# Designing a minibinder against a plant ankyrin repeat

The target is an ankyrin repeat protein from flowering plants (Mesangiospermae).

Target sequence: MSHHQATSFTAPSPPQTLKPDDYIHSPVHFAVVLRDHSRLSKLVSSLPKLADPNRILTETDSLLQEKIADQISSLLDRRDVPFRETPLHLSVRLNDAVSAKLLSAAGADVSLQNAAGWNPLQEALCRRNSEIALILLQQHHKSAWEKWKRRLPRLTSF

Starting binder: MTEEEQKEIMREYGMSDEDYDLFQKHEEGKEFIAHILILIRMDDSEKMKEKIKKLIEEQKEELAKQ

Here is the predicted structure of the unmutated complex.
């Protein structure tokens, strides 16, 4: 195999030009692409809230919490868009700290990988976006210290 | 980077050697220090330094709740 442009092994860049129509099927992605922070804020505020784990006493309550968690993830963590970017990845690529903060605070998963295998924190570091990296680190480490309080009674999706 | 080098950097950002050692006893604290060192390497501006100092103080408070 002869060498070729060395950049072919680096994470391929998403297209420089964003086409909003590619994201219209995902309300959260679409709001981020348009930089519509009011729409994004309304979307994340409409999500159901996970209950205090200490108040989950029945199998019925546990099943409800699992469904709520799935609703949150299916809105915030979609990757059925170009380059398999989550909305959080998109906010990093757009250098949109307001969207990144809204998504992170709402519980967007900072560990999901795009098509290049990078999560949003890694993308922020690679792009030297220190403000968004700080936002993601702050939320990540706040969650890590509180993980047992946020732990649902183990939703046993085997 | 050696532990001594890390402690020197972290002192500049408001983490005493005692606090550093306490963070290093927990996996969450080790990860935090590693991330802070990366962020410092990315952006050593005075504006970012003040934000990092504040983040370190917040994490010290969280660790004290352990």
């Amino acid at each position: 195999m002869s060498h070729h442009q060395a950049t072919s092994f680096t994470a391929p860049s998403p297209p420089q030009t964003l086409k909003p129509d590619d994201y219209i099927h995902s309300p959260v992605h679409f709001a981020v692409v348009l930089r519509d922070h009011s729409r994004l804020s309304k979307l994340v505020s409409s999500l159901p809230k996970l209950a205090d784990p200490n108040r989950i006493l029945t199998e019925t309550d546990s099943l409800l919490q699992e469904k709520i968690a799935d609703q949150i993830s299916s809105l915030l963590d979609r990757r059925d868009v170009p380059f398999r970017e989550t909305p959080l990845h998109l906010s990093v690529r757009l250098n949109d700290a307001v969207s990144a903060k809204l998504l992170s605070a709402a519980g967007a998963d900072v560990s999901l990988q795009n098509a290049a295998g990078w999560n949003p924190l890694q993308e922020a570091l690679c792009r030297r976006n220190s403000e968004i990296a700080l936002i993601l680190l702050q939320q990540h480490h706040k969650s890590a210290w509180e993980k047992w309080k946020r732990r649902l009674p183990r939703l046993t999706s085997f | 980077m050696t532990e001594e080098e890390q402690k020197e950097i972290m002192r500049e950002y408001g983490m005493s050697d005692e606090d550093y050692d306490l963070f290093q006893k927990h996996e969450e604290g080790k990860e935090f220090i590693a991330h802070i060192l990366i962020l410092i390497r990315m952006d050593d501006s005075e504006k970012m330094k003040e934000k990092i100092k504040k983040l370190i103080e917040e994490q010290k408070e969280e660790l004290a709740k352990q």

All the structures and binding outcomes here are computed predictions, not measurements.

## Helix 3 and its neighbours in helix 4

The first mutant is I38E, and predicted affinity increases. Ile38, in the binder's third helix, only grazes the target's Leu125, and glutamate does the same. A hydrophobic side chain with so little to cover may be better replaced by one that is comfortable in water, but the contacts themselves don't explain the gain. I38E goes into the working design, the best sequence so far, on which each new mutant is built and against which it is judged.

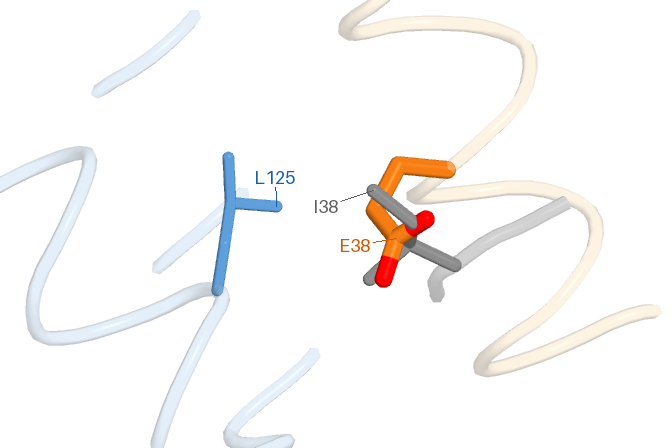
The I38E replacement beside the target's Leu125, with the old side chain in gray, the new one in orange and target residues in blue. In every panel, a dashed line is a polar contact in that particular model; a bond that most other predictions lack is treated as absent in the text.

With D43E and E62K together, the modelled interaction gets weaker. The binder's Asp43, in the loop after helix 3, hydrogen-bonds to the target's Ser130, while its Glu62, in helix 4, forms a salt bridge with the target's Lys149. The mutant cannot be placed reliably on the target. A longer side chain at 43 could overshoot the serine, and lysine at 62 would turn attraction into repulsion. Either could be responsible, and neither is kept.

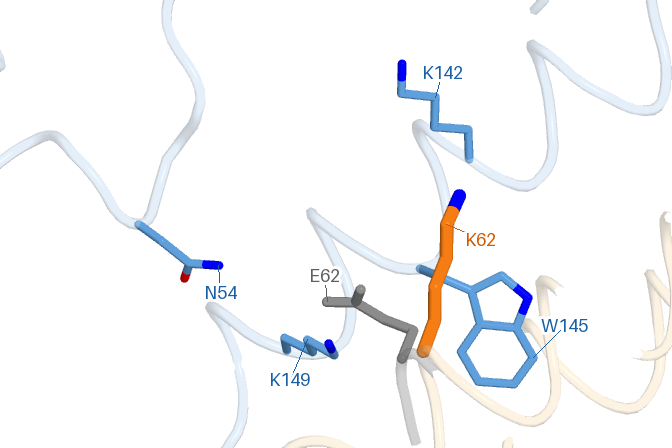
The E62K replacement with the target's Lys142, Trp145 and Lys149.

L63F leaves predicted affinity about the same. Leu63, near the end of binder helix 4, brushes the target's Trp145. Two aromatic rings might be expected to stack, but phenylalanine makes no lasting contact with the target. The working design keeps its leucine.

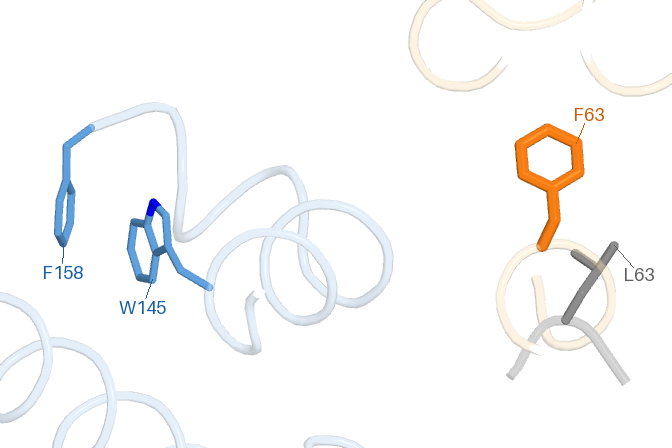
The L63F replacement with the target's Trp145 and Phe158.

Predicted affinity decreases with Q59E, one turn back along the same helix. The binder's Gln59 makes only light contact with the target's His141 and Trp145, and the mutant has no dependable bound structure. Glutamate has nearly the same shape but is charged and cannot donate a hydrogen bond. Either difference could matter, though such faint contacts leave the cause open. Gln59 stays.

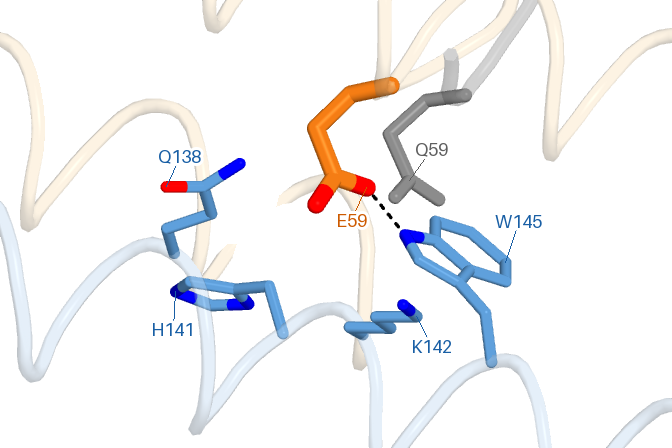
The Q59E replacement with the target's Gln138, His141, Lys142 and Trp145.

Back in helix 3, H35V makes the modelled interaction weaker. The binder's His35 lies against the target's Leu121 and Leu137, and in the starting complex it also hydrogen-bonds to the target's His141. With valine, the binding position becomes uncertain. Leucine neighbours may seem to invite a hydrophobic residue, but valine is shorter and has no polar atoms in its side chain, so it probably cannot do the same job. Histidine is retained.

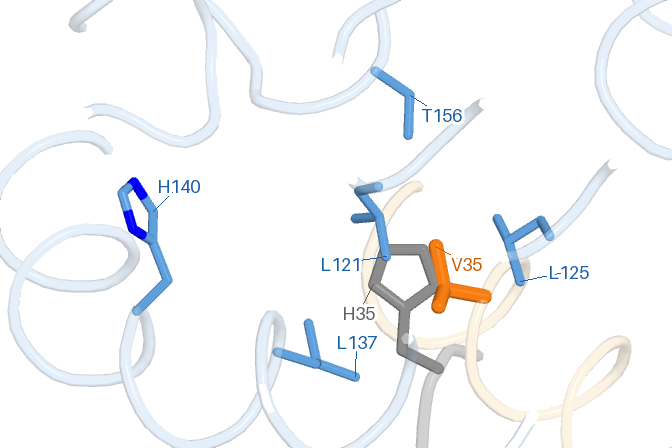
The H35V replacement with the target's Leu121, Leu125, Leu137 and His140.

The next mutant, E31Q in helix 3, lowers predicted affinity. The binder's Glu31 rests against the target's His140 and hydrogen-bonds to it. Glutamine preserves that bond while its packing shifts to the target's His141, and the binder's Glu28 picks up a contact with the target's Trp145. Since the bond survives, the likeliest loss is the negative charge: a carboxylate is generally a better partner for histidine than a neutral amide, especially if the histidine is partly protonated. Glu31 remains.

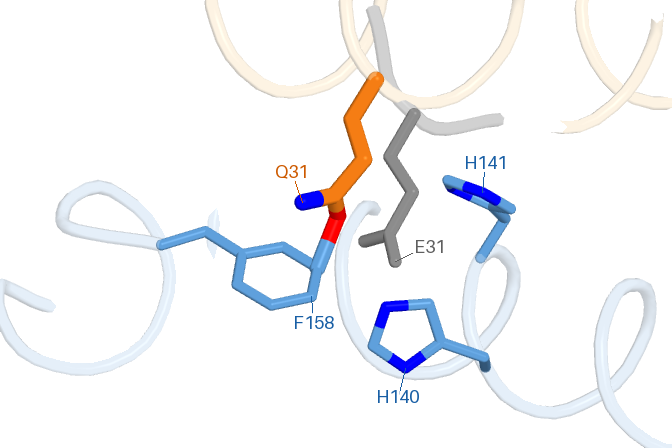
The E31Q replacement with the target's His140, His141 and Phe158.

## Helix 2

L22A brings no appreciable change in predicted affinity. Neither leucine nor alanine at this position in binder helix 2 holds a contact with the target, so trimming the side chain apparently removes nothing the interface needs. The replacement is not carried forward.

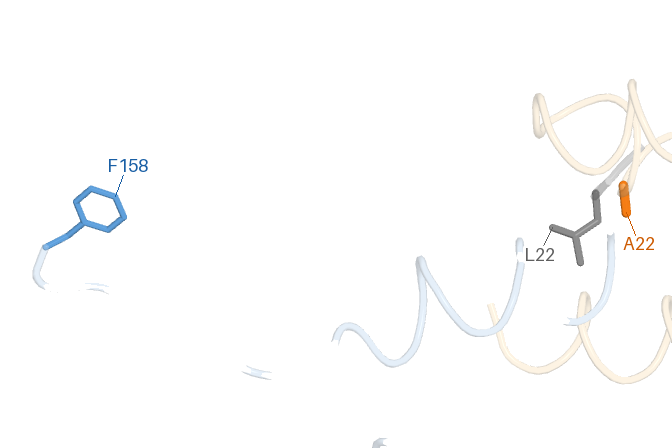
The L22A replacement with the target's Phe158.

## The surface around the target's Leu137

With L55F, the modelled interaction gets much stronger. Leu55, in binder helix 4, reaches only the target's Gln138. Phenylalanine keeps that contact and spreads across Leu134, Leu137 and His141 of the same target helix. Nearby, the binder's Leu39 trades the target's Ser130 for Ala133. The broad, nonpolar ring seems to cover a patch that leucine leaves underused, shielding the target's leucines from water. L55F joins I38E in the working design.

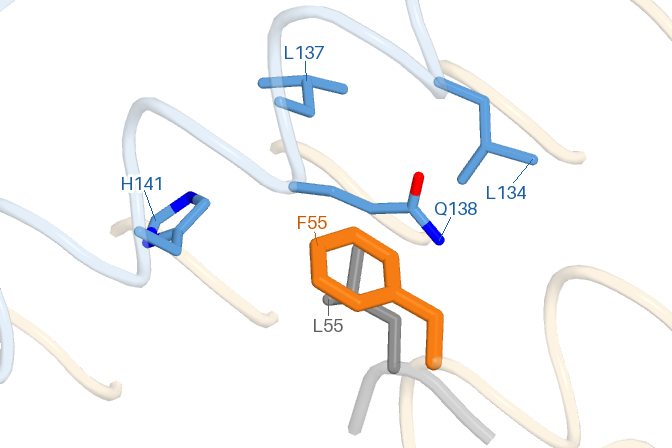
The L55F replacement with the target's Leu134, Leu137, Gln138 and His141.

Pairing E31S with F55H causes a large decrease in predicted affinity. Serine at binder position 31 loses the hydrogen bond to the target's His140 and hardly reaches it or His141. Histidine at 55 still meets the target's Leu134, Gln138 and His141, even hydrogen-bonding to His141, but gives up Leu137. The binder's Leu39 also slips from the target's Ala133 back to Ser130.

Both the missing carboxylate and the smaller, more polar ring are plausible causes, and this mutant cannot separate them. The new hydrogen bond does not rescue the pair, and both replacements are dropped.

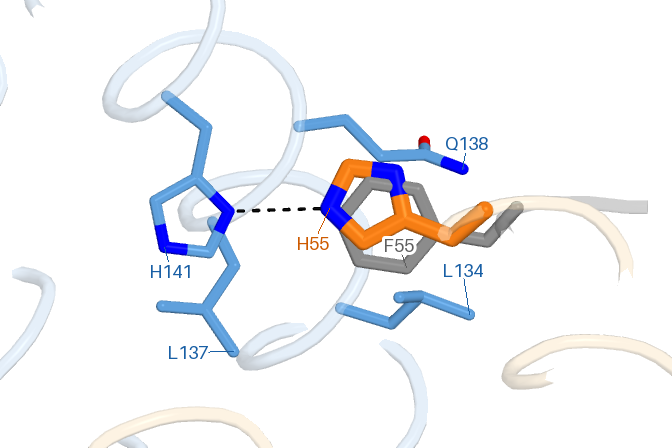
The F55H replacement with the target's Leu134, Leu137, Gln138 and His141.

The modelled interaction gets much weaker with H35Y. In the working design, the binder's His35 contacts the target's Leu137 and hydrogen-bonds to His141. Tyrosine covers more of the target's leucines, adding Leu121 and Leu125, but loses the bond. Elsewhere, the binder's His26 meets the target's Leu152, and the binder's Leu39 leaves the target's Ala133 and Leu137 for Ser130.

The larger ring may be displacing its neighbour one turn along the helix. Together with the valine result, this suggests that position 35 needs histidine's particular size and hydrogen bonding more than extra hydrophobic surface. His35 stays.

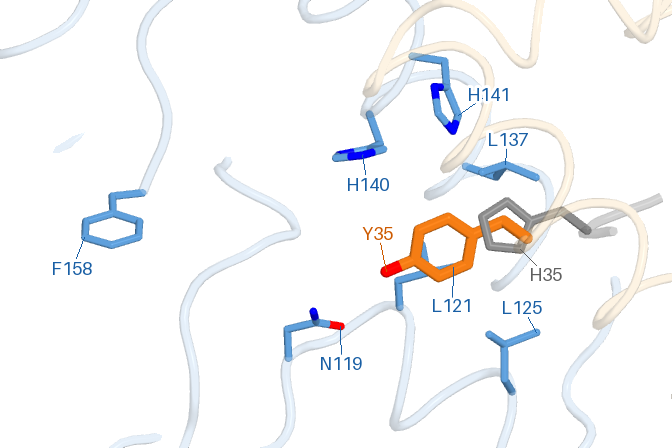
The H35Y replacement with the target's Leu121, Leu125, Leu137, His140 and His141.

For L63I, predicted affinity is essentially unchanged. The binder's Leu63 now lies against the target's Trp145, and isoleucine does not maintain that contact. Phenylalanine also lost it at no evident cost, so this edge of the interface probably contributes little. Leucine is left in place.

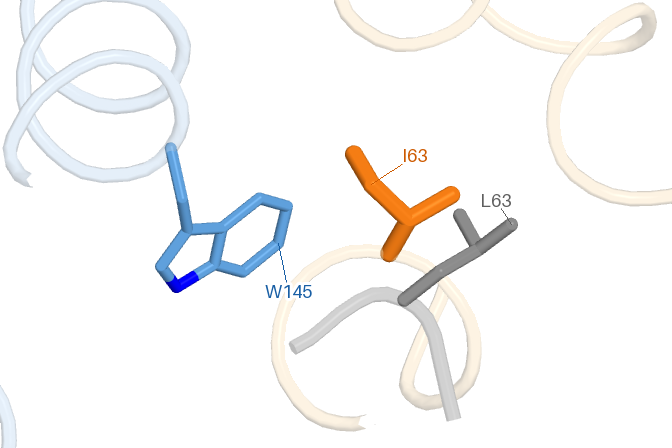
The L63I replacement with the target's Trp145.

Predicted affinity decreases sharply with L39K. Leu39, in binder helix 3, sits against the target's Ala133, Leu134 and Leu137, an entirely nonpolar set of partners. The lysine mutant gives no trustworthy docked arrangement. Burying a charge here would mean stripping away its water with nothing to pair it with, which probably accounts for the loss. The working design keeps Leu39.

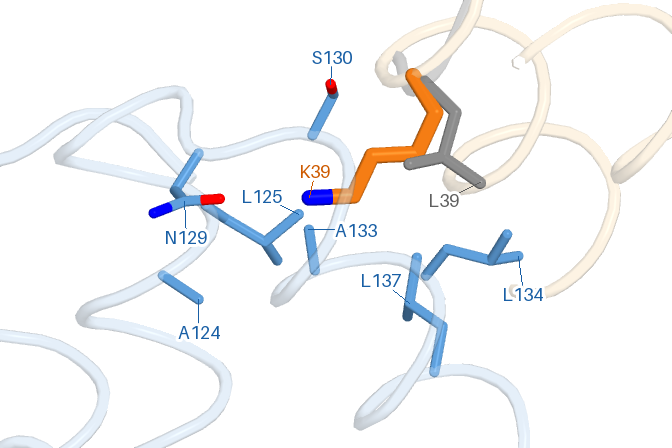
The L39K mutant laid onto the earlier design's pose, with the target's Ser130, Ala133, Leu134 and Leu137.

The double mutant carrying H35F and Q59R makes the modelled interaction far weaker. Beforehand, the binder's His35 contacts the target's Leu137 and hydrogen-bonds to His141, which the binder's Gln59 only skims. Afterwards, the complex is too uncertain for its contacts to be read. Phenylalanine cannot form histidine's bond, in keeping with the other results at 35, but arginine adds bulk and charge at a position that has also proved sensitive. The blame cannot be divided, and neither replacement is adopted.

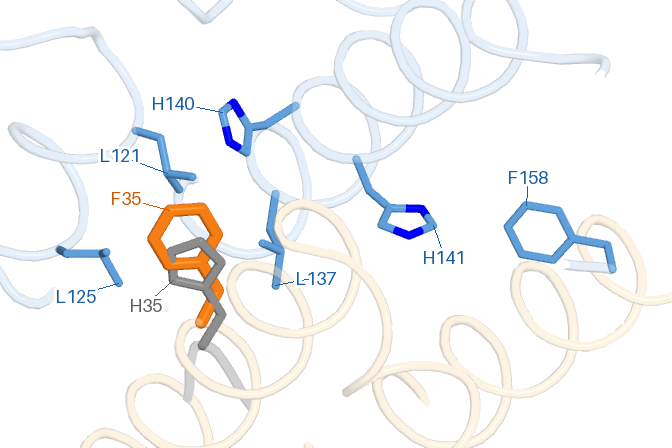
The H35F replacement with the target's Leu121, Leu125, Leu137, His140 and His141.

## The target's Arg128 loop and binder positions outside the interface

When L22K and M42I are made together, predicted affinity increases. Binder position 22 has no persistent contact with the target as either leucine or lysine. Met42, at the end of binder helix 3, lies against the target's Arg128 and Ser130, and isoleucine keeps both while adding Leu125.

A branched, less flexible side chain may fit more snugly against that leucine. This makes M42I the more obvious explanation, but it is not tested alone, and lysine could help through charge or solvent exposure. Both replacements enter the working design.

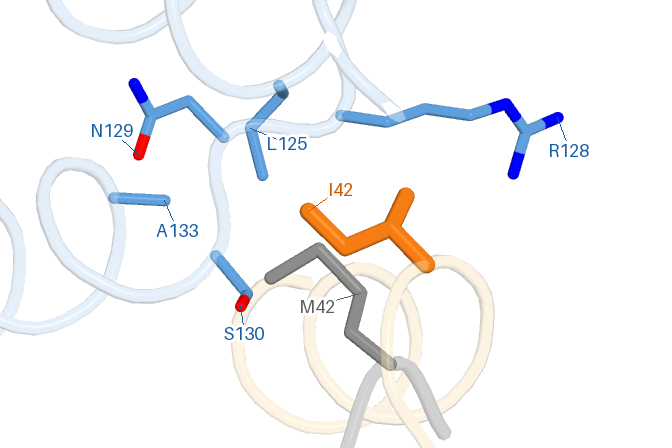
The M42I replacement with the target's Leu125, Arg128 and Ser130.

Combining D19E and I56V leaves the modelled interaction about as strong as before. Asp19 is in binder helix 2 and Ile56 in helix 4, and neither position engages the target consistently before or after. Both replacements preserve the side chain's chemical character, so little change makes sense. The pair is not kept.

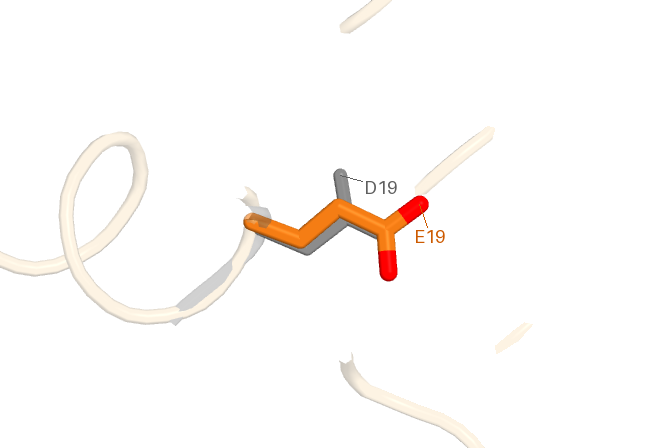
The D19E replacement, with the old binder laid onto the new pose and no target residue close enough to draw.

I56V on its own also has little effect on predicted affinity. Although it adjoins the binder's Phe55, position 56 stays clear of the target with either side chain. This suggests that the preceding result does not hide two opposing effects. Ile56 remains.

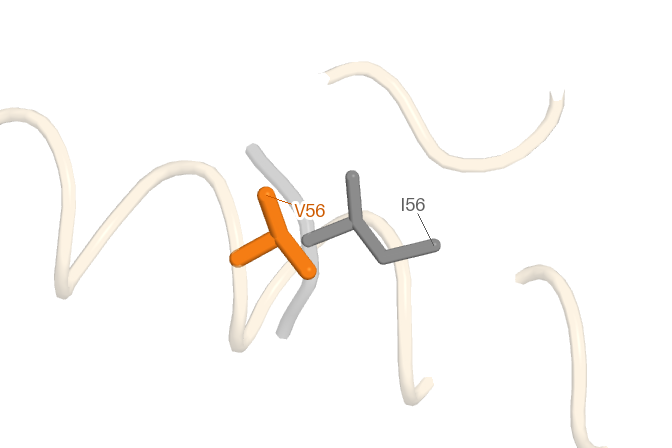
The I56V replacement, with no target residue close enough to draw.

## What this target wants from a binder

The best design overall carries L22K, I38E, M42I and L55F. Its predicted affinity is far higher than that of the starting binder, and its interface is modelled with confidence.

Final binder: MTEEEQKEIMREYGMSDEDYDKFQKHEEGKEFIAHILELIRIDDSEKMKEKIKKFIEEQKEELAKQ

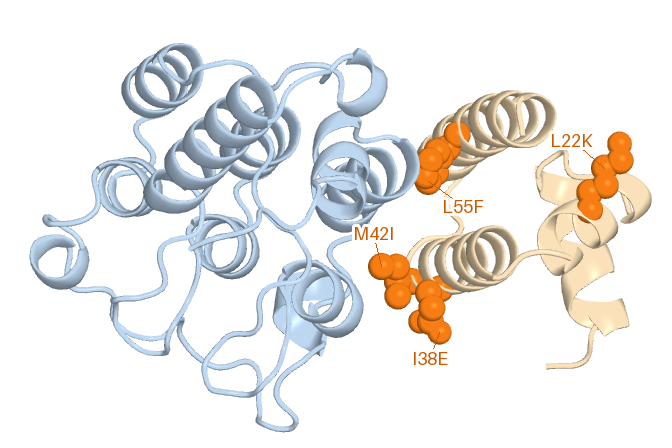
The whole final complex, with the target in pale blue, the binder in pale orange and side chains that differ from the start as orange spheres.

The predictions favor a binder that covers the target's Leu134 and Leu137 with nonpolar side chains from helices 3 and 4. That means leucine at 39 and a broad aromatic ring at 55, where phenylalanine gives the clearest single gain. Toward the target's Leu125 and Arg128, they favor glutamate at 38 and, less certainly, isoleucine at 42.

The target's histidines call for well-matched polar partners. The binder's Glu31 hydrogen-bonds to His140 and does better than its neutral counterpart, while the binder's His35 bonds to His141 and outperforms every alternative tried. At the other end of the site, the binder's Asp43 bonds to the target's Ser130 and seems worth preserving, although it is never replaced alone.

By these predictions, avoid a positive charge at binder position 39, loss of the acid at 31, and smaller nonpolar or larger aromatic residues at 35. Gln59 is safest left alone despite its faint contacts, whereas the replacements tried at 19, 56 and 63 make little difference. Above all, judge added contacts by what they displace: phenylalanine at 55 gains coverage and keeps its original partner, while tyrosine at 35 gains coverage at the expense of a hydrogen bond and its neighbour's packing.